Target, antibiotic biosynthesis monooxygenase from Cyanobacteriota: MTEFMDFLRHKYAYVAIGEFKPGKFEEAKQLYAKAVSTYTQGFKGAYLLQQPNTDKGIAVIFWDDIDAMESNHSEAYAAILNEISHLFAKPPMTGFYDVCTEFPAPESVGVE

Starting nanobody binder, numbered sequentially along the chain: AVQLQASGGGFVQPGGSLRLSCAASGFDLSRIRMGWFRQAPGKEREFVSYIIWLMGFTYYEDSVKGRFTISRDNSKNTVYLQMNSLRAEDTATYYCAAGDNFELGSDFGPGAYWGQGTQVTVSS

The structures and the effect of each edit are inferred from computational predictions, not measured.

## Candidate 1: Y59N

In the binder's CDR2 loop, Tyr59 rests against target Lys90 and Pro91. What does a smaller, polar asparagine do here?

Result: Predicted affinity falls, and the starting design remains the reference. No reliable pose emerges, but asparagine probably covers less of this target loop than a ring does.

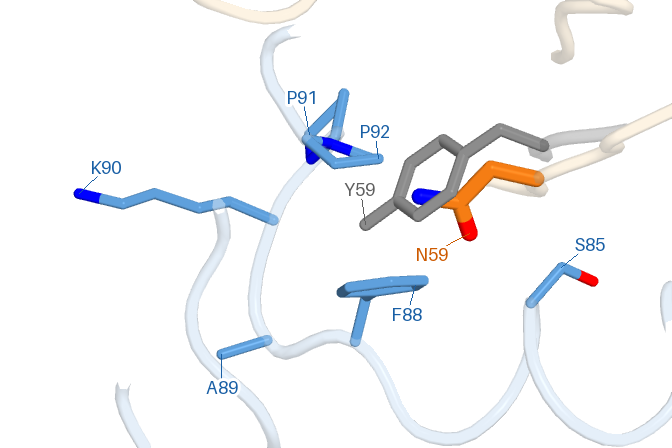
Y59N near target Lys90 and Pro91, with the old side chain gray, the new one orange and target residues blue. Each close-up shows one of several predicted models, with close polar atoms joined by dashes; the text goes by what most predictions agree on, which may be fewer bonds.

## Candidate 2: L54D

Binder Leu54, in CDR2, touches target Ile66, Met69, Glu70 and Phe96. How does aspartate compare?

Result: The edit is predicted to weaken binding. The binder's placement is uncertain, though a negative charge likely suits neither the hydrophobic patch nor target Glu70.

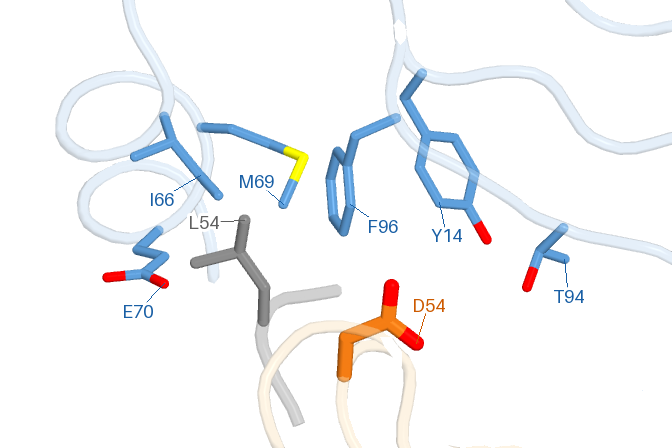
L54D beside target Ile66, Met69, Glu70 and Phe96.

## Candidate 3: Y59R and L104E

Binder Tyr59 meets target Lys90 and Pro91, while Leu104 in CDR3 meets target Met93. What if both binder positions become charged?

Result: Predicted binding is reduced, with no dependable pose. Either charge could disrupt nonpolar packing, and their effects cannot be separated.

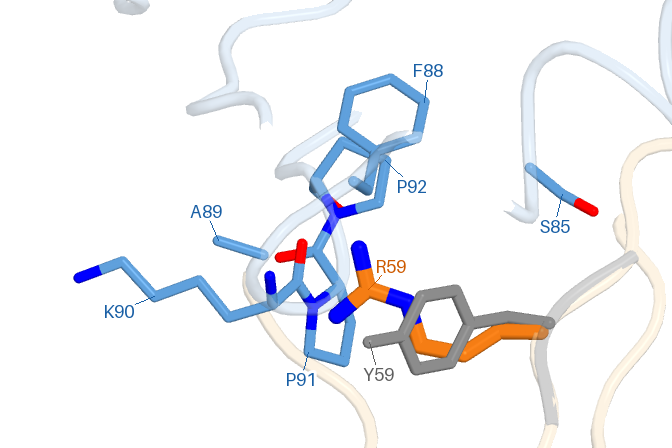
Y59R laid onto the earlier design's pose, near target Lys90 and Pro91.

## Candidate 4: Y59W and G105T

Binder Tyr59 lies on target Lys90 and Pro91, and Gly105 in CDR3 grazes target Pro91 and Pro92. What follows from enlarging both binder residues?

Result: Predicted affinity rises sharply, and this candidate becomes the reference. Trp59 keeps the tyrosine's partners and adds target Phe88. Backbone hydrogen bonds form from binder Thr105 to target Thr94 and from binder Asn101 to target Phe96. Binder Leu104 gains target Val15, while binder Phe102 leaves target Tyr97. The broader ring and the pairing of CDR3 with a target strand may both contribute.

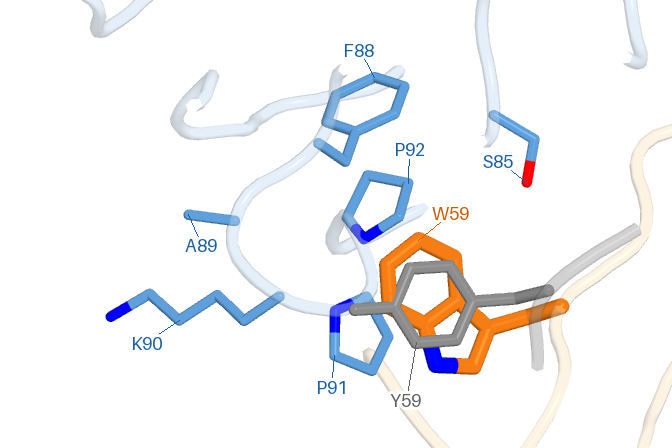
Y59W beside target Phe88, Lys90 and Pro91.

## Candidate 5: R33Y and L54F

Binder Arg33, in CDR1, hydrogen-bonds to target Thr94. Binder Leu54 contacts target Ile66, Met69, Glu70 and Phe96, and its backbone bonds to target His73. How do aromatic replacements fare?

Result: Predicted binding is greatly reduced, and the complex cannot be modelled with confidence. A lost arginine hydrogen bond, crowding by phenylalanine, or both could be responsible.

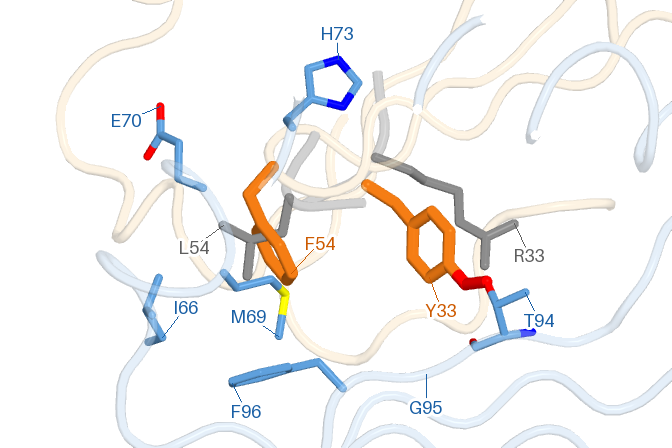
L54F and R33Y with target Met69, Glu70, Thr94 and Phe96.

## Candidate 6: E103G

Binder Glu103, in CDR3, only brushes target Thr94 and Gly95. What happens without its side chain?

Result: Predicted affinity falls. Gly103 makes little contact, and although binder Phe102 gains target Gly95 and Tyr97, binder Ile52, Thr58 and Leu104 lose their respective interactions with target Tyr14, Ser85 and Val15. Glycine may let this version of the loop settle less favorably.

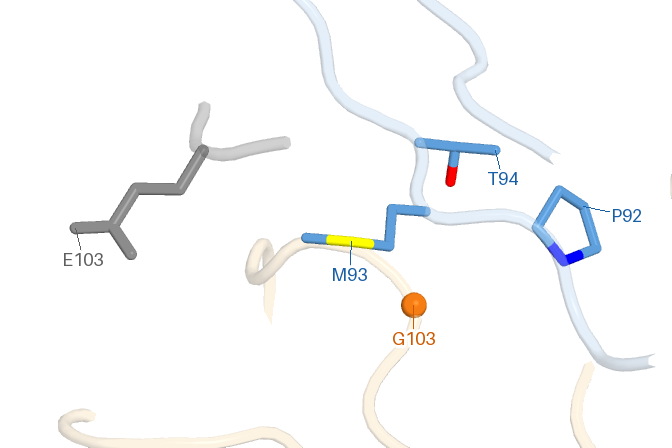
E103G near target Pro92, Met93 and Thr94, with the old binder laid onto the new pose.

## Candidate 7: N101F

Binder Asn101, in CDR3, lies against target Phe96 and shares a backbone hydrogen bond with it. What does phenylalanine change?

Result: This edit is predicted to weaken binding. Phe101 keeps the bond and adds target Tyr14 and Gly95, but binder Ile52 loses target Tyr14 and Phe96, and binder Met55 also loses Phe96. The ring seems to compete with CDR2 for the same surface.

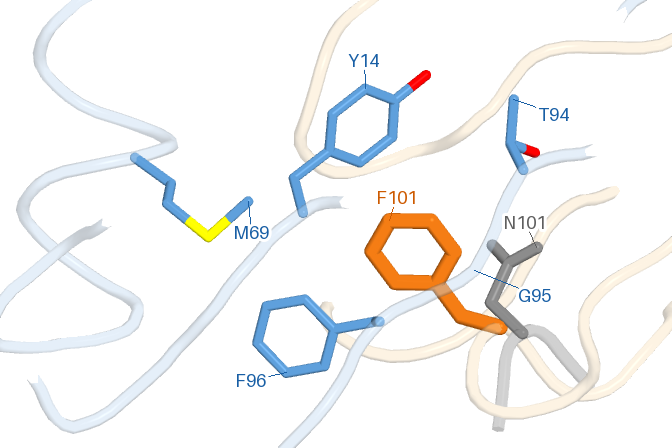
N101F beside target Tyr14, Gly95 and Phe96.

## Candidate 8: W59M and S106W

Binder Trp59 covers target Phe88, Lys90 and Pro91, while Ser106 in CDR3 skims target Pro91 through Met93. What comes of methionine at 59 and tryptophan at 106?

Result: Predicted affinity falls steeply. Met59 trades target Lys90 for Pro92, Trp106 hardly engages, and binder Thr58 loses its bond to target Ser85. Losing the flat ring at 59 is a plausible cause, though bulk at 106 may also matter.

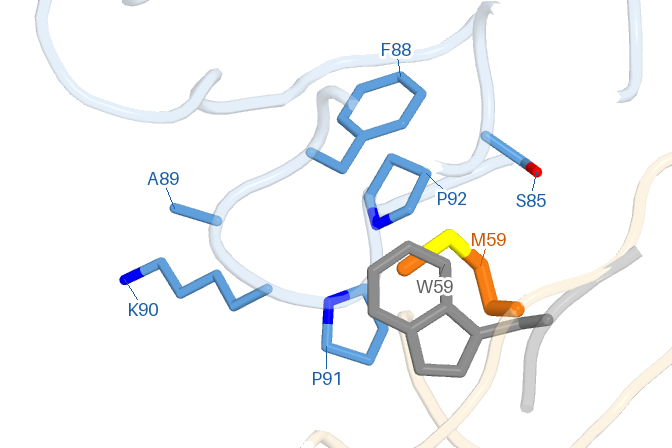
W59M near target Phe88, Lys90, Pro91 and Pro92.

## Candidate 9: L104V

Binder Leu104 reaches target Val15, Met93 and Thr94. How does the shorter valine compare?

Result: Predicted binding is reduced. Val104 sits on target Pro91 instead, and hydrogen bonds vanish between binder Asn101 and target Phe96 and between binder Thr58 and target Ser85. Leucine's reach probably helps hold CDR3 along the strand.

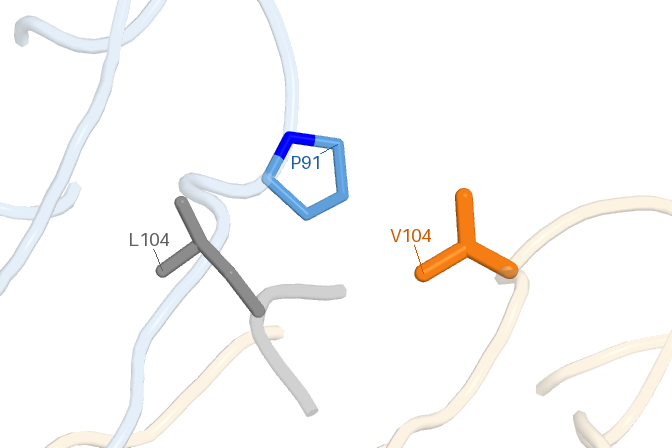
L104V near target Pro91, with the old binder laid onto the new pose.

## Candidate 10: M55L

Binder Met55, in CDR2, touches target Tyr14 and Phe96, and its backbone bonds to target His73 and Tyr77. What is the effect of leucine?

Result: Predicted affinity falls. Leu55 keeps target Tyr14 and His73 and gains Met69, but loses Phe96 and the Tyr77 bond. Binder Leu54 and Thr58 also lose backbone hydrogen bonds. Flexible, unbranched methionine may fit better among these rings.

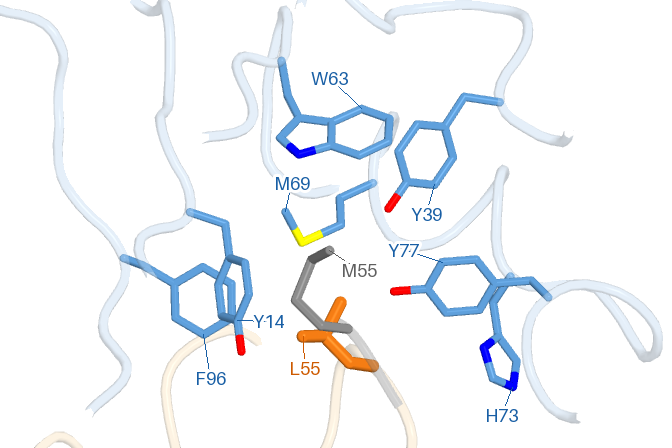
M55L among target Tyr14, Met69, His73, Tyr77 and Phe96.

## Candidate 11: W59D

Binder Trp59 spans target Phe88, Lys90 and Pro91. What does aspartate do beside that lysine?

Result: The edit is predicted to weaken binding severely, and no trustworthy pose is found. Any attraction to the lysine apparently cannot replace broad nonpolar contact.

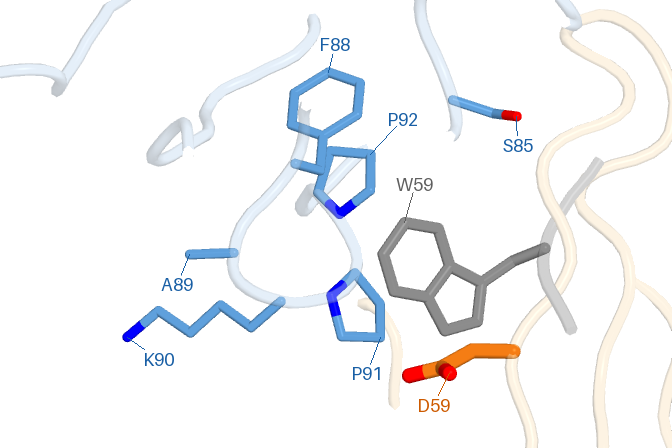
W59D beside target Phe88, Lys90 and Pro91.

## Candidate 12: F102S

In the reference, binder Phe102 makes only glancing contact with target Phe96. What if it becomes serine?

Result: Predicted binding is improved, and F102S joins the reference. Ser102 is just as peripheral. Binder Trp53 now touches target Glu70, which loses its hydrogen bond to binder Asn74. These contacts do not clearly explain the gain.

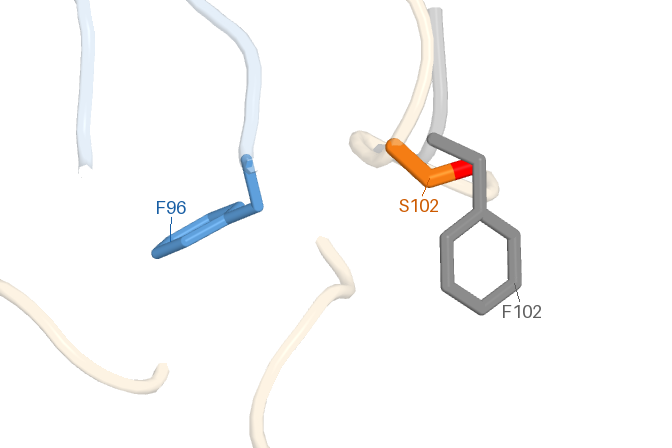
F102S near target Phe96.

## Candidate 13: W59T and S106M

Binder Trp59 now contacts target Phe88, Lys90, Pro91 and Pro92, and binder Ser106 meets target Met93. How do threonine and methionine fare in their places?

Result: Predicted affinity falls a long way, leaving the pose unresolved. Removing tryptophan is the likelier cause given the other edits at 59, but S106M is not tested alone.

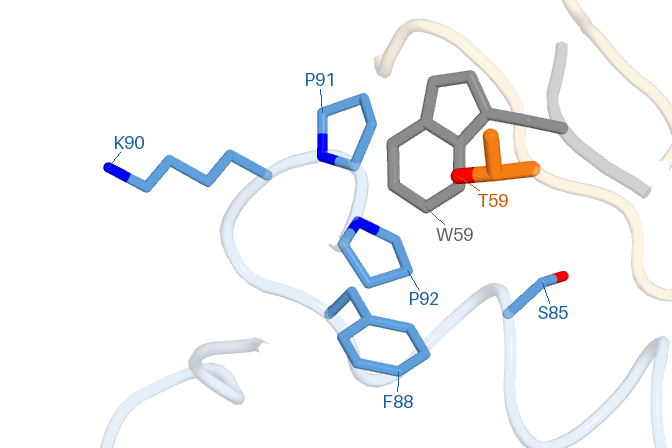
W59T beside target Phe88, Lys90, Pro91 and Pro92.

## Candidate 14: E103G

Binder Glu103 still only skirts target Thr94 and Gly95. What does glycine do with Ser102 as its neighbor?

Result: Here the edit is predicted to strengthen binding, and it enters the reference. Gly103 forms a backbone hydrogen bond with target Phe96, and the backbone of binder Leu104 bonds to target Tyr97, though binder Arg31 leaves target Tyr12. Only F102S separates this from candidate 6, so a smaller neighbor may let glycine bring the loop against the strand.

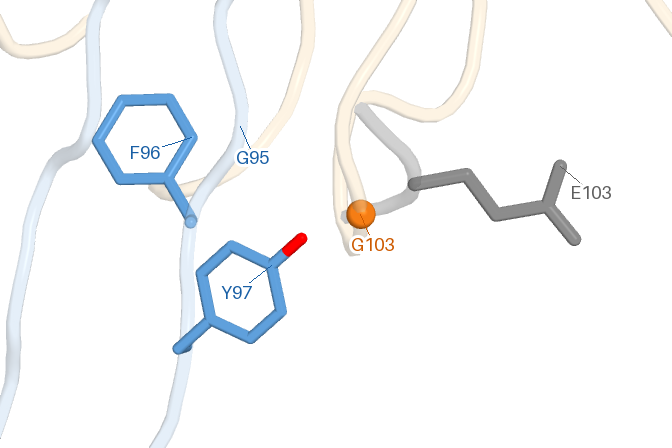
E103G alongside target Gly95, Phe96 and Tyr97.

## Candidate 15: F57I and L104N

Binder Phe57, in CDR2, rests on target Ser85, Phe88 and Pro92. Binder Leu104 lies among target Val15, Ile17, Met93, Thr94 and Tyr97. What follows from isoleucine at 57 and asparagine at 104?

Result: Predicted binding is much reduced, with no convincing pose. Both edits could erode hydrophobic packing, so neither can be singled out.

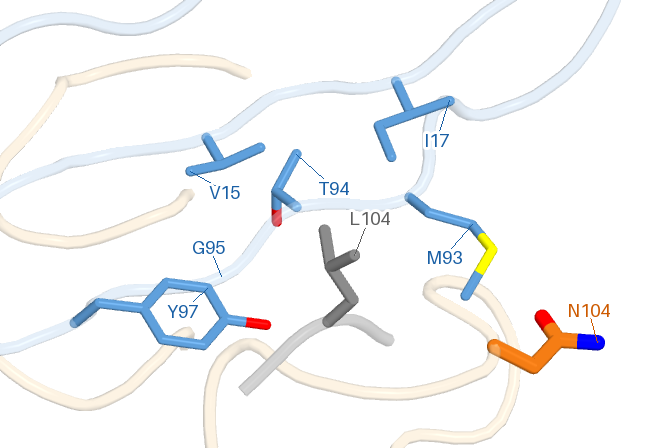
L104N laid onto the earlier design's pose, near target Val15, Ile17, Met93 and Tyr97.

## Candidate 16: I52N

Binder Ile52, in CDR2, leans on target Phe96. How does a polar residue of similar size compare?

Result: Predicted affinity falls markedly. Asn52 touches and hydrogen-bonds to target Tyr14, but binder Leu54, Met55 and Thr58 lose their respective interactions with target Trp63, Phe96 and Ser85. Isoleucine likely supports a hydrophobic cluster worth more than the new bond.

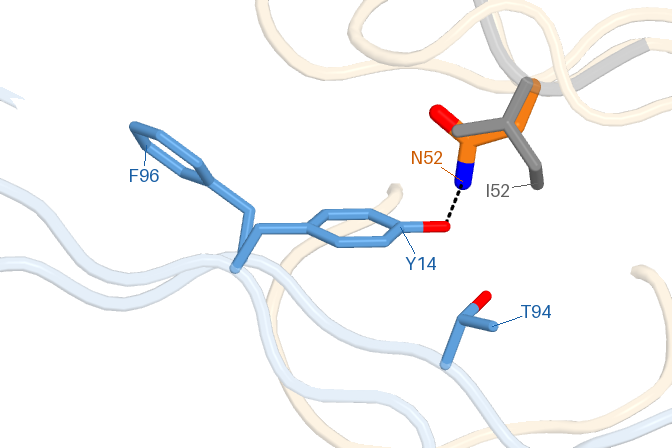
I52N near target Tyr14, Thr94 and Phe96.

## The final design

Candidate 14 ranks best overall. It carries Y59W, F102S, E103G and G105T, and its predicted binding is greatly improved over the start.

Final sequence: AVQLQASGGGFVQPGGSLRLSCAASGFDLSRIRMGWFRQAPGKEREFVSYIIWLMGFTWYEDSVKGRFTISRDNSKNTVYLQMNSLRAEDTATYYCAAGDNSGLTSDFGPGAYWGQGTQVTVSS

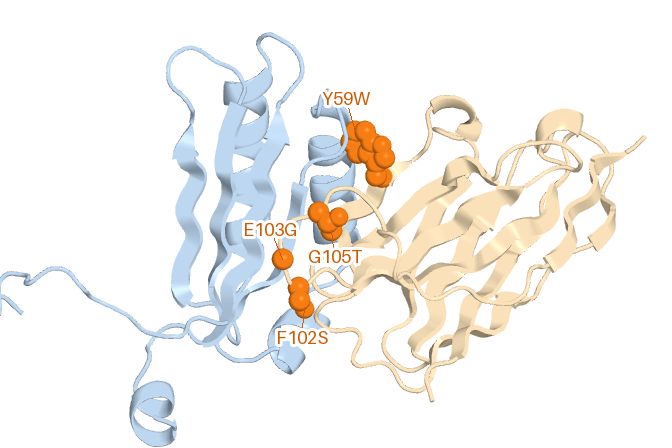
The whole final complex, with the target pale blue, the binder pale orange and side chains that differ from the start as orange spheres.

## What this target wants

The predictions favor a largely hydrophobic CDR2. Binder Ile52, Leu54 and Met55 cover the patch around target Tyr14, Trp63, Met69 and Phe96, with methionine preferred to leucine at 55. Binder Phe57 and Trp59 lay aromatic rings against the target loop from Phe88 to Pro92, although position 57 is never edited alone.

In CDR3, they favor backbone pairing with target Thr94 and Phe96 through binder Asn101, Gly103 and Thr105, with Leu104 reaching toward target Val15 and Ile17. Small serine is preferred to phenylalanine at binder position 102, and glycine at 103 helps only once that edit is made.

On the binder, the predictions argue against polar or charged side chains at the hydrophobic positions, a nonaromatic residue at 59, a shorter one at 104, and a bulky ring at 101.